Student: A loop aspartate, met by both a polar side chain and an aromatic ring from a nanobody, stands out at this site on the head decoration protein of Cupriavidus.

The target is: MQILQEGNHTAEFLLSEGPGQISREQGVLAPTAAALPSGQVLAKNADGKFEPFEEADVATQPAEAVLYGAVPASAVDQPISYIARLAEVAQARLTGYTIAAKAGLASKNIIVR

The starting nanobody is: QVQLVESGGGLVQAGGSLRLSCAASGITVSDYNTGWYRQAPGKERELVAGIRSSDGKTYYADSVKGRFTISRDNAKNTVYLQMNSLKPEDTAVYYCAASGEENPFEPYWGQGTQVTVSS

Predicted complex (target, then binder):
């Protein structure tokens, strides 16, 4: 058995979620220059596609989701799975989190602990 | 039929420059996410640069930021990669990629153009 690496394993950020699949959704990630790990904080752009949350853009693109499965860097849109609601997440295991993201996540009932 | 035809590759000394072109037919490049990938022998193909169709925003892999510039000429239906300050580690086959509504997750690929940077 290989020793698992700490940090960005799938769903390591996820402390709890709603029953069934109520907390998870599938969506589209816009092209990204870097691979994104499980736990990446996401915002939605004007086209309804996800991008990594950027604090500088919080007024128009608040944080609203957390990436479930990691994705590679890509010049094309990518299908993603994400935590959309009704979950508790560990702040220490999120990527791209700043305090500016907290209110947007909370508005989706995604509670950062 | 969608075709992406790369050109402009070749042999260049370290520190030199090349400009790659990706001429498209069968699609309108401004309606597509477009980009450049590269693959060196024994390595996985990696993203180099791209343009998002929705807003025209460009983005770059960290390894090429400040040295490479992606652009497009919509009148010529062509995407370019200007490569400056080339290093031996930039040696690879460079591929153009495009995706749109009919192929959002599985891009059209060009045939590739070889770039070789000598020391």
């Amino acid at each position: 058995m290989q020793i698992l690496q700490e940090g960005n394993h799938t769903a390591e950020f996820l402390l709890s979620e709603g029953p069934g699949q109520i907390s998870r959704e599938q969506g589209v990630l816009a092209p990204t220059a870097a691979a994104l790990p499980s736990g990446q904080v996401l915002a939605k752009n004007a086209d309804g596609k996800f991008e990594p949350f950027e604090e500088a853009d919080v007024a128009t693109q608040p944080a609203e989701a957390v990436l479930y499965g990691a994705v590679p860097a890509s010049a094309v849109d990518q299908p993603i799975s994400y935590i959309a609601r009704l979950a508790e997440v560990a702040q220490a295991r999120l990527t791209g989190y700043t305090i500016a993201a907290k209110a947007g996540l909370a508005s989706k009932n995604i509670i950062v602990r | 039929q969608v075709q992406l035809v790369e050109s402009g590759g070749g042999l260049v000394q370290a520190g030199g420059s090349l400009r790659l072109s990706c001429a498209a037919s069968g699609i309108t490049v401004s309606d597509y996410n477009t980009g450049w990938y590269r693959q060196a022998p024994g390595k996985e193909r990696e993203l180099v640069a791209g343009i998002r169709s929705s807003d025209g925003k460009t983005y770059y892999a960290d390894s090429v930021k400040g040295r490479f510039t992606i652009s497009r000429d919509n009148a010529k239906n062509t995407v370019y990669l200007q490569m400056n300050s080339l290093k031996p580690e930039d040696t690879a086959v460079y591929y153009c990629a495009a995706s749109g509504e009919e192929n959002p997750f599985e891009p059209y690929w060009g045939q590739g153009t070889q770039v070789t940077v000598s020391s």

How do they fit together?

Tutor: That aspartate is target D77, numbering each chain sequentially rather than by antibody convention. The binder mainly covers two target stretches, P31 to A33 and A73 to P79. Every structure and outcome here comes from prediction, not measurement.

Student: In the binder's CDR3, S99 rests against target V76. What about S to D at position 99?

Tutor: That swap is predicted to be severely damaging, and no reliable pose emerges. A carboxylate probably sits badly beside hydrophobic V76 and near the target's negative D77.

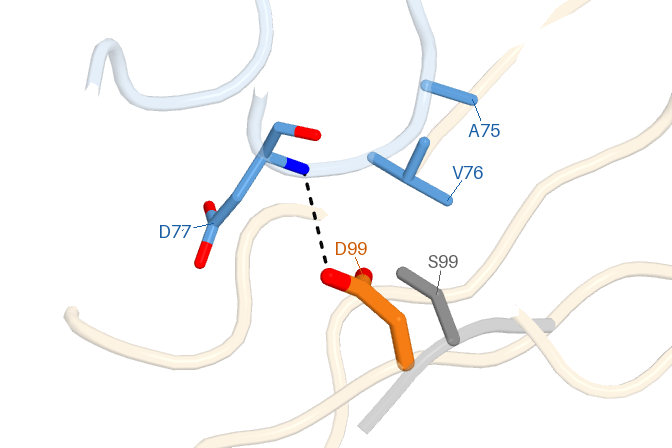
S to D at position 99, with the old side chain gray, the new one orange, and target A75, V76 and D77 blue. Here and below, any dashes link polar atoms that lie close in one sampled model; the discussion ignores those that don't recur across predictions.

Student: Binder R52, in CDR2, lies on target P31 and forms a salt bridge with E51, while F105, in CDR3, covers target V28, D77, Q78 and P79. What about R to L at position 52 with F to W at position 105?

Tutor: This mutant is predicted to bind far worse and cannot be placed with confidence. Leucine cannot form the salt bridge and tryptophan may be too bulky, but their effects cannot be separated.

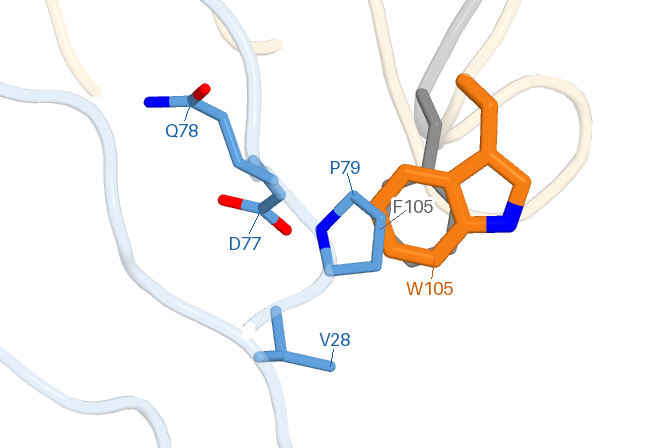
F to W at position 105, overlaid on the earlier pose, with target V28, D77, Q78 and P79.

Student: G35, in CDR1, just grazes target A75. How does G to T at position 35 fare?

Tutor: It is predicted to diminish binding sharply, leaving the pose uncertain. The target loop probably comes too close to allow a branched side chain.

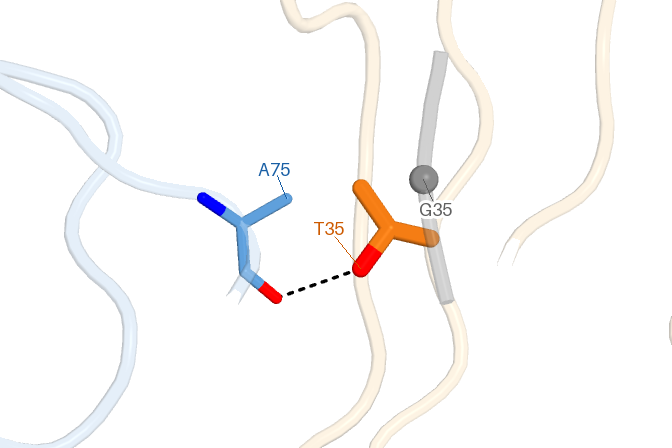
G to T at position 35, beside target A75.

Student: And F to L at position 105, replacing the ring that lies across target V28 and D77 to P79?

Tutor: The prediction is much worse binding, with no dependable pose. Leucine is still hydrophobic, so the ring's breadth and flatness seem to matter.

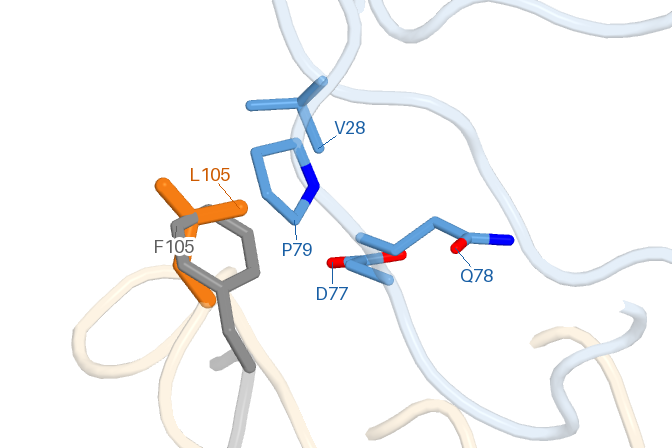
F to L at position 105, with target V28, D77, Q78 and P79.

Student: Y59, in CDR2, lies along target P31, T32, A33 and A75, and hydrogen bonds to the A75 backbone. What does Y to E at position 59 do?

Tutor: It is predicted to be highly damaging, and the complex is poorly defined. Glutamate likely offers too little surface and an unpaired charge to this uncharged patch.

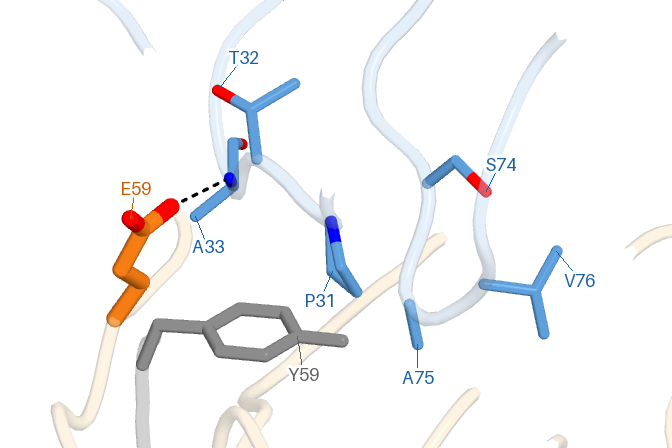
Y to E at position 59, with target P31 to A33 and S74 to V76.

Student: Suppose the residue on target V28 and D77 to P79 stays aromatic, with F to Y at position 105?

Tutor: That mutant is predicted to bind far worse, with no trustworthy placement. Tyrosine adds only a hydroxyl, which may lack either room or a hydrogen bond partner.

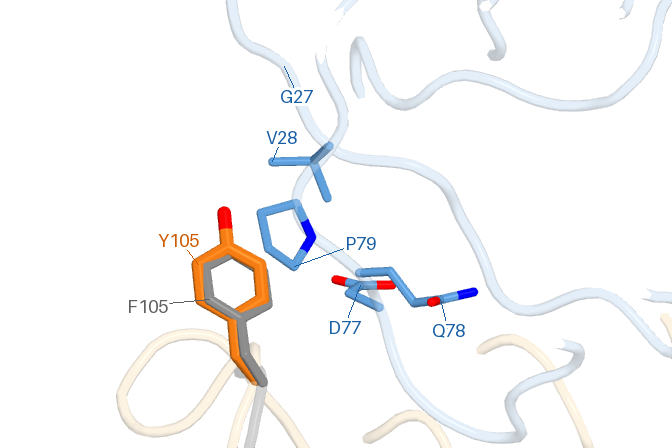
F to Y at position 105, with target G27, V28 and D77 to P79.

Student: N33, in CDR1, touches target P31 and hydrogen bonds to D77. What about N to V at position 33?

Tutor: Predicted binding is greatly diminished, and no clear pose remains. Valine's side chain cannot donate a hydrogen bond to the aspartate, a plausible cause.

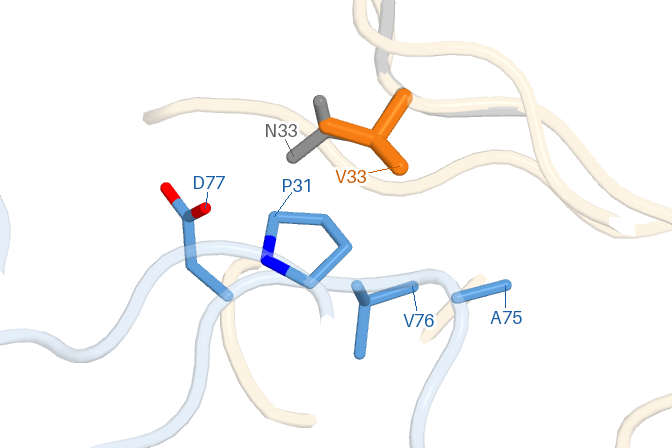
N to V at position 33, overlaid on the earlier pose, with target P31 and A75 to D77.

Student: T58, in CDR2, has no consistent contact with the target. What happens with T to P at position 58?

Tutor: It is predicted to be advantageous, and this mutant replaces the starting design as the running best. Proline makes no lasting contact either, so contacts don't explain the gain. It might stiffen the backbone beside binder Y59.

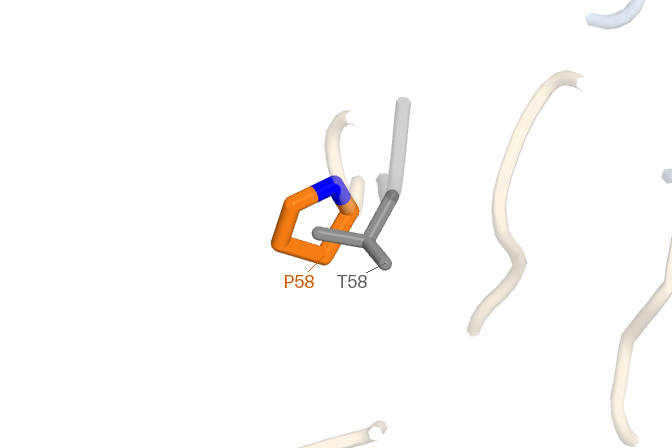
T to P at position 58, with no target residue near enough to draw.

Student: Binder N33 meets target P31 and D77, and binder Y59 now covers target P31 to A33. What about N to Y at position 33 with Y to R at position 59?

Tutor: Together they are predicted to be very damaging, with no convincing pose. Crowding at 33 or a misplaced charge at 59 could be responsible, or both.

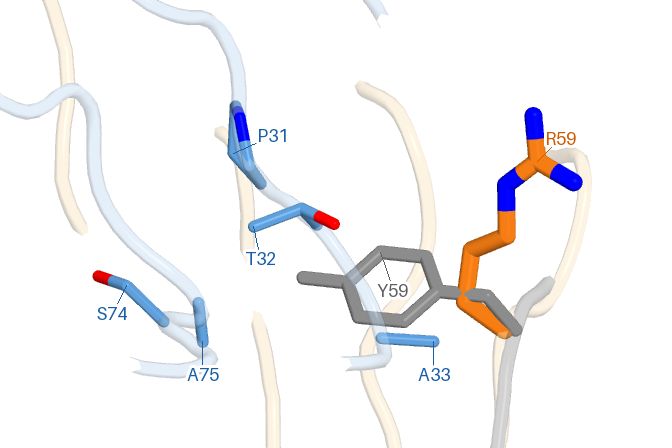
Y to R at position 59, overlaid on the earlier pose, with target P31 to A33, S74 and A75.

Student: Binder S99 still leans on target V76. How about S to G at position 99?

Tutor: This is predicted to boost binding greatly, and it joins P58 in the running best. Glycine only brushes V76, so added contact at 99 is not the explanation. Removing the side chain may let the target loop settle closer, which would also fit the poor result with aspartate.

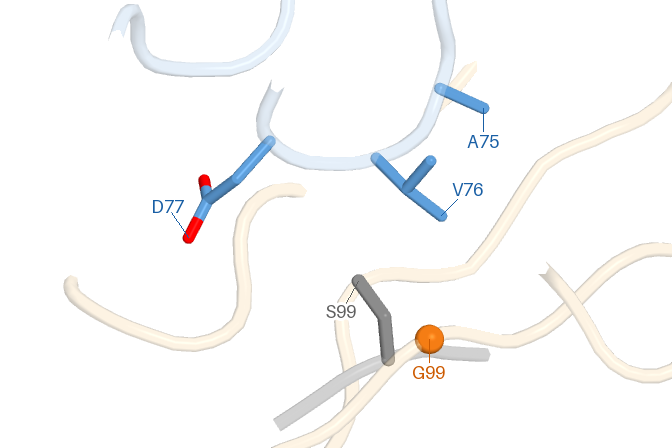
S to G at position 99, with target A75, V76 and D77.

Student: Binder N33 now touches target V76 as well as P31, and keeps its hydrogen bond to D77. What does N to Y at position 33 do alone?

Tutor: It is predicted to bind much worse than the running best, and its placement is unresolved. With valine also disfavored, the position appears to need a compact hydrogen bond donor.

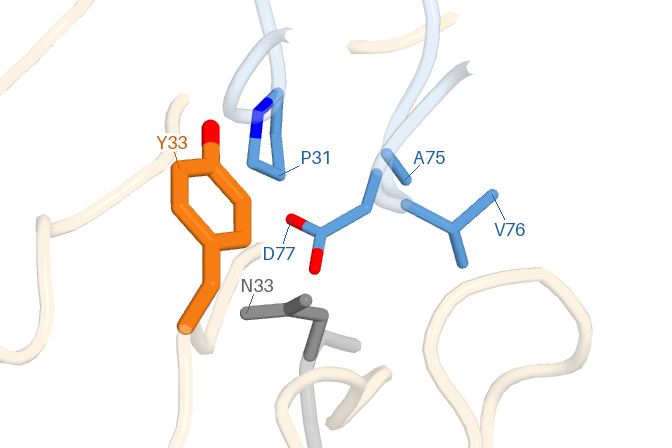
N to Y at position 33, with target P31 and A75 to D77.

Student: V29, in CDR1, makes no regular target contact, and S54, in CDR2, now only skims target D47. What about V to S at position 29 with S to P at position 54?

Tutor: The pair is predicted to bind better, and both swaps enter the running best. S29 has no stable contact, but P54 sits against D47, and binder R52 regains its salt bridge to target E51, which had lapsed. Proline may shape CDR2 helpfully, though neither swap can be credited alone.

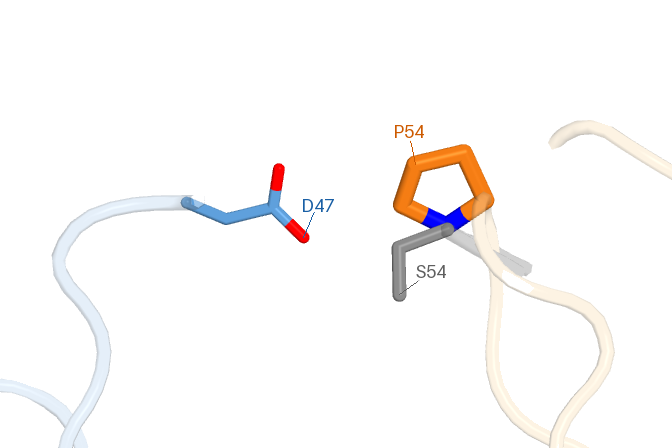
S to P at position 54, beside target D47.

Student: T34, in CDR1, scarcely reaches target A75. What about T to I at position 34?

Tutor: It is predicted to be tolerated, with little change, and is not carried forward. Isoleucine's contact is just as faint, suggesting this side chain contributes little to the interface.

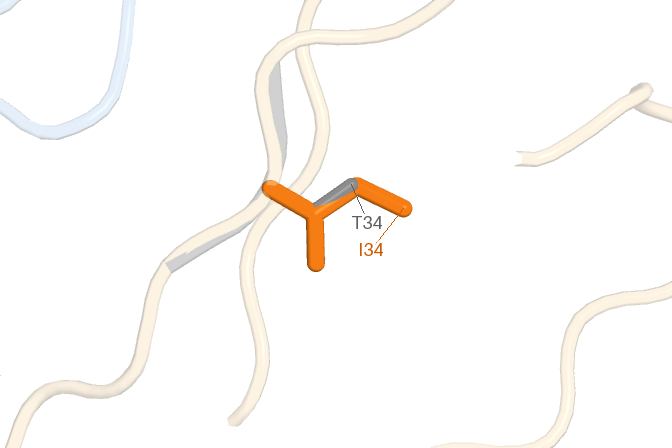
T to I at position 34, with no target residue near enough to draw.

Student: And G to N at position 56, a CDR2 residue without persistent target contact?

Tutor: Predicted binding is about the same, so the running best stands. Asparagine also stays clear of the target, which may be why it is tolerated. Binder P54 loses its packing against target D47, hinting that this contact is dispensable.

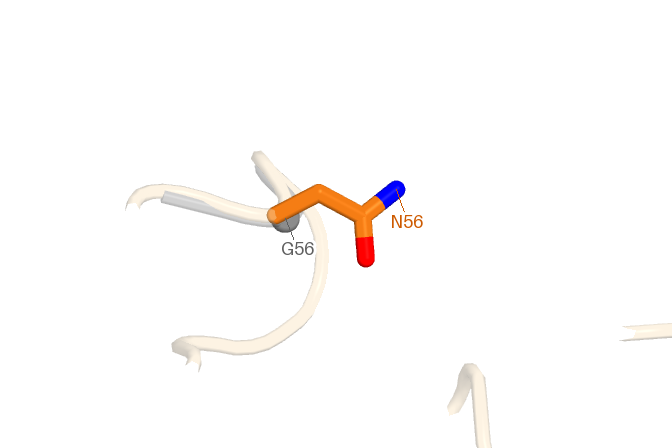
G to N at position 56, with no target residue near enough to draw.

Student: Binder R52 engages target P31 and E51, while P104, in CDR3, shares a backbone-to-backbone hydrogen bond with target D77. What about R to K at position 52 with P to F at position 104?

Tutor: The combination is predicted to diminish binding steeply. Lysine keeps both the packing and the salt bridge, whereas F104 has no sustained contact and binder P54 no longer rests on target D47. A disturbed CDR3 backbone is a reasonable suspect, but lysine may share the blame.

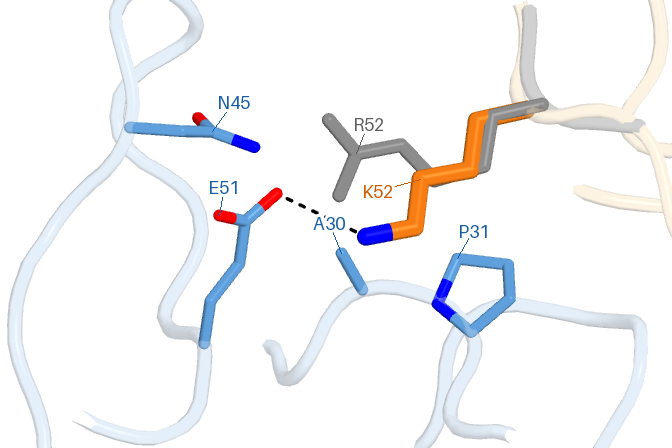
R to K at position 52, with target A30, P31, N45 and E51.

Student: Binder F105 still covers target V28 and D77 to P79. What about F to R at position 105?

Tutor: The swap is predicted to be strongly damaging, leaving no credible pose. Despite the nearby aspartate, a flexible, positive side chain seems a poor substitute for a flat, nonpolar ring.

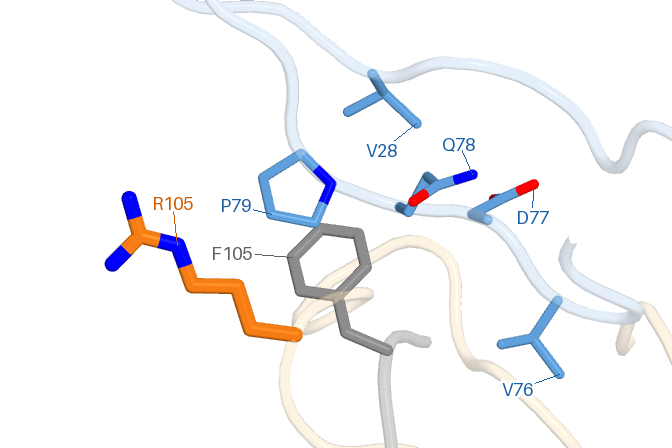
F to R at position 105, with target V28 and V76 to P79.

Student: Which design comes out best overall?

Tutor: The one carrying S29, P54, P58 and G99, which is predicted to bind far better than the start and has a confidently modelled interface.

Its sequence is: QVQLVESGGGLVQAGGSLRLSCAASGITSSDYNTGWYRQAPGKERELVAGIRSPDGKPYYADSVKGRFTISRDNAKNTVYLQMNSLKPEDTAVYYCAAGGEENPFEPYWGQGTQVTVSS

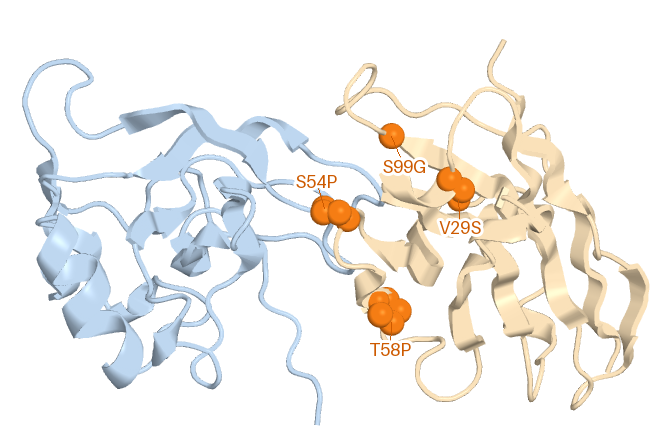
The whole final complex, with the target pale blue, the binder pale orange, and side chains that differ from the start as orange spheres.

Student: So what does this target want from a binder?

Tutor: The predictions favor phenylalanine at 105 on target V28 and D77 to P79, asparagine at 33 hydrogen bonding to D77, and tyrosine at 59 along P31 to A33. They favor glycine at 35 and 99, apparently to leave room for target A75 and V76. Proline is favored at 58, and at 54 together with serine at 29.

The modelled interface also keeps binder R52 paired with target E51 and the P104 backbone bonded to target D77, though neither is swapped alone. Framework Y37 and L47 meet the target around A75, and binder P107 meets V76, but their importance is untested.

The predictions argue against bulk or charge at the two glycines, valine or tyrosine at 33, and glutamate at 59. At 105 they disfavor every replacement tried, even one as similar as tyrosine.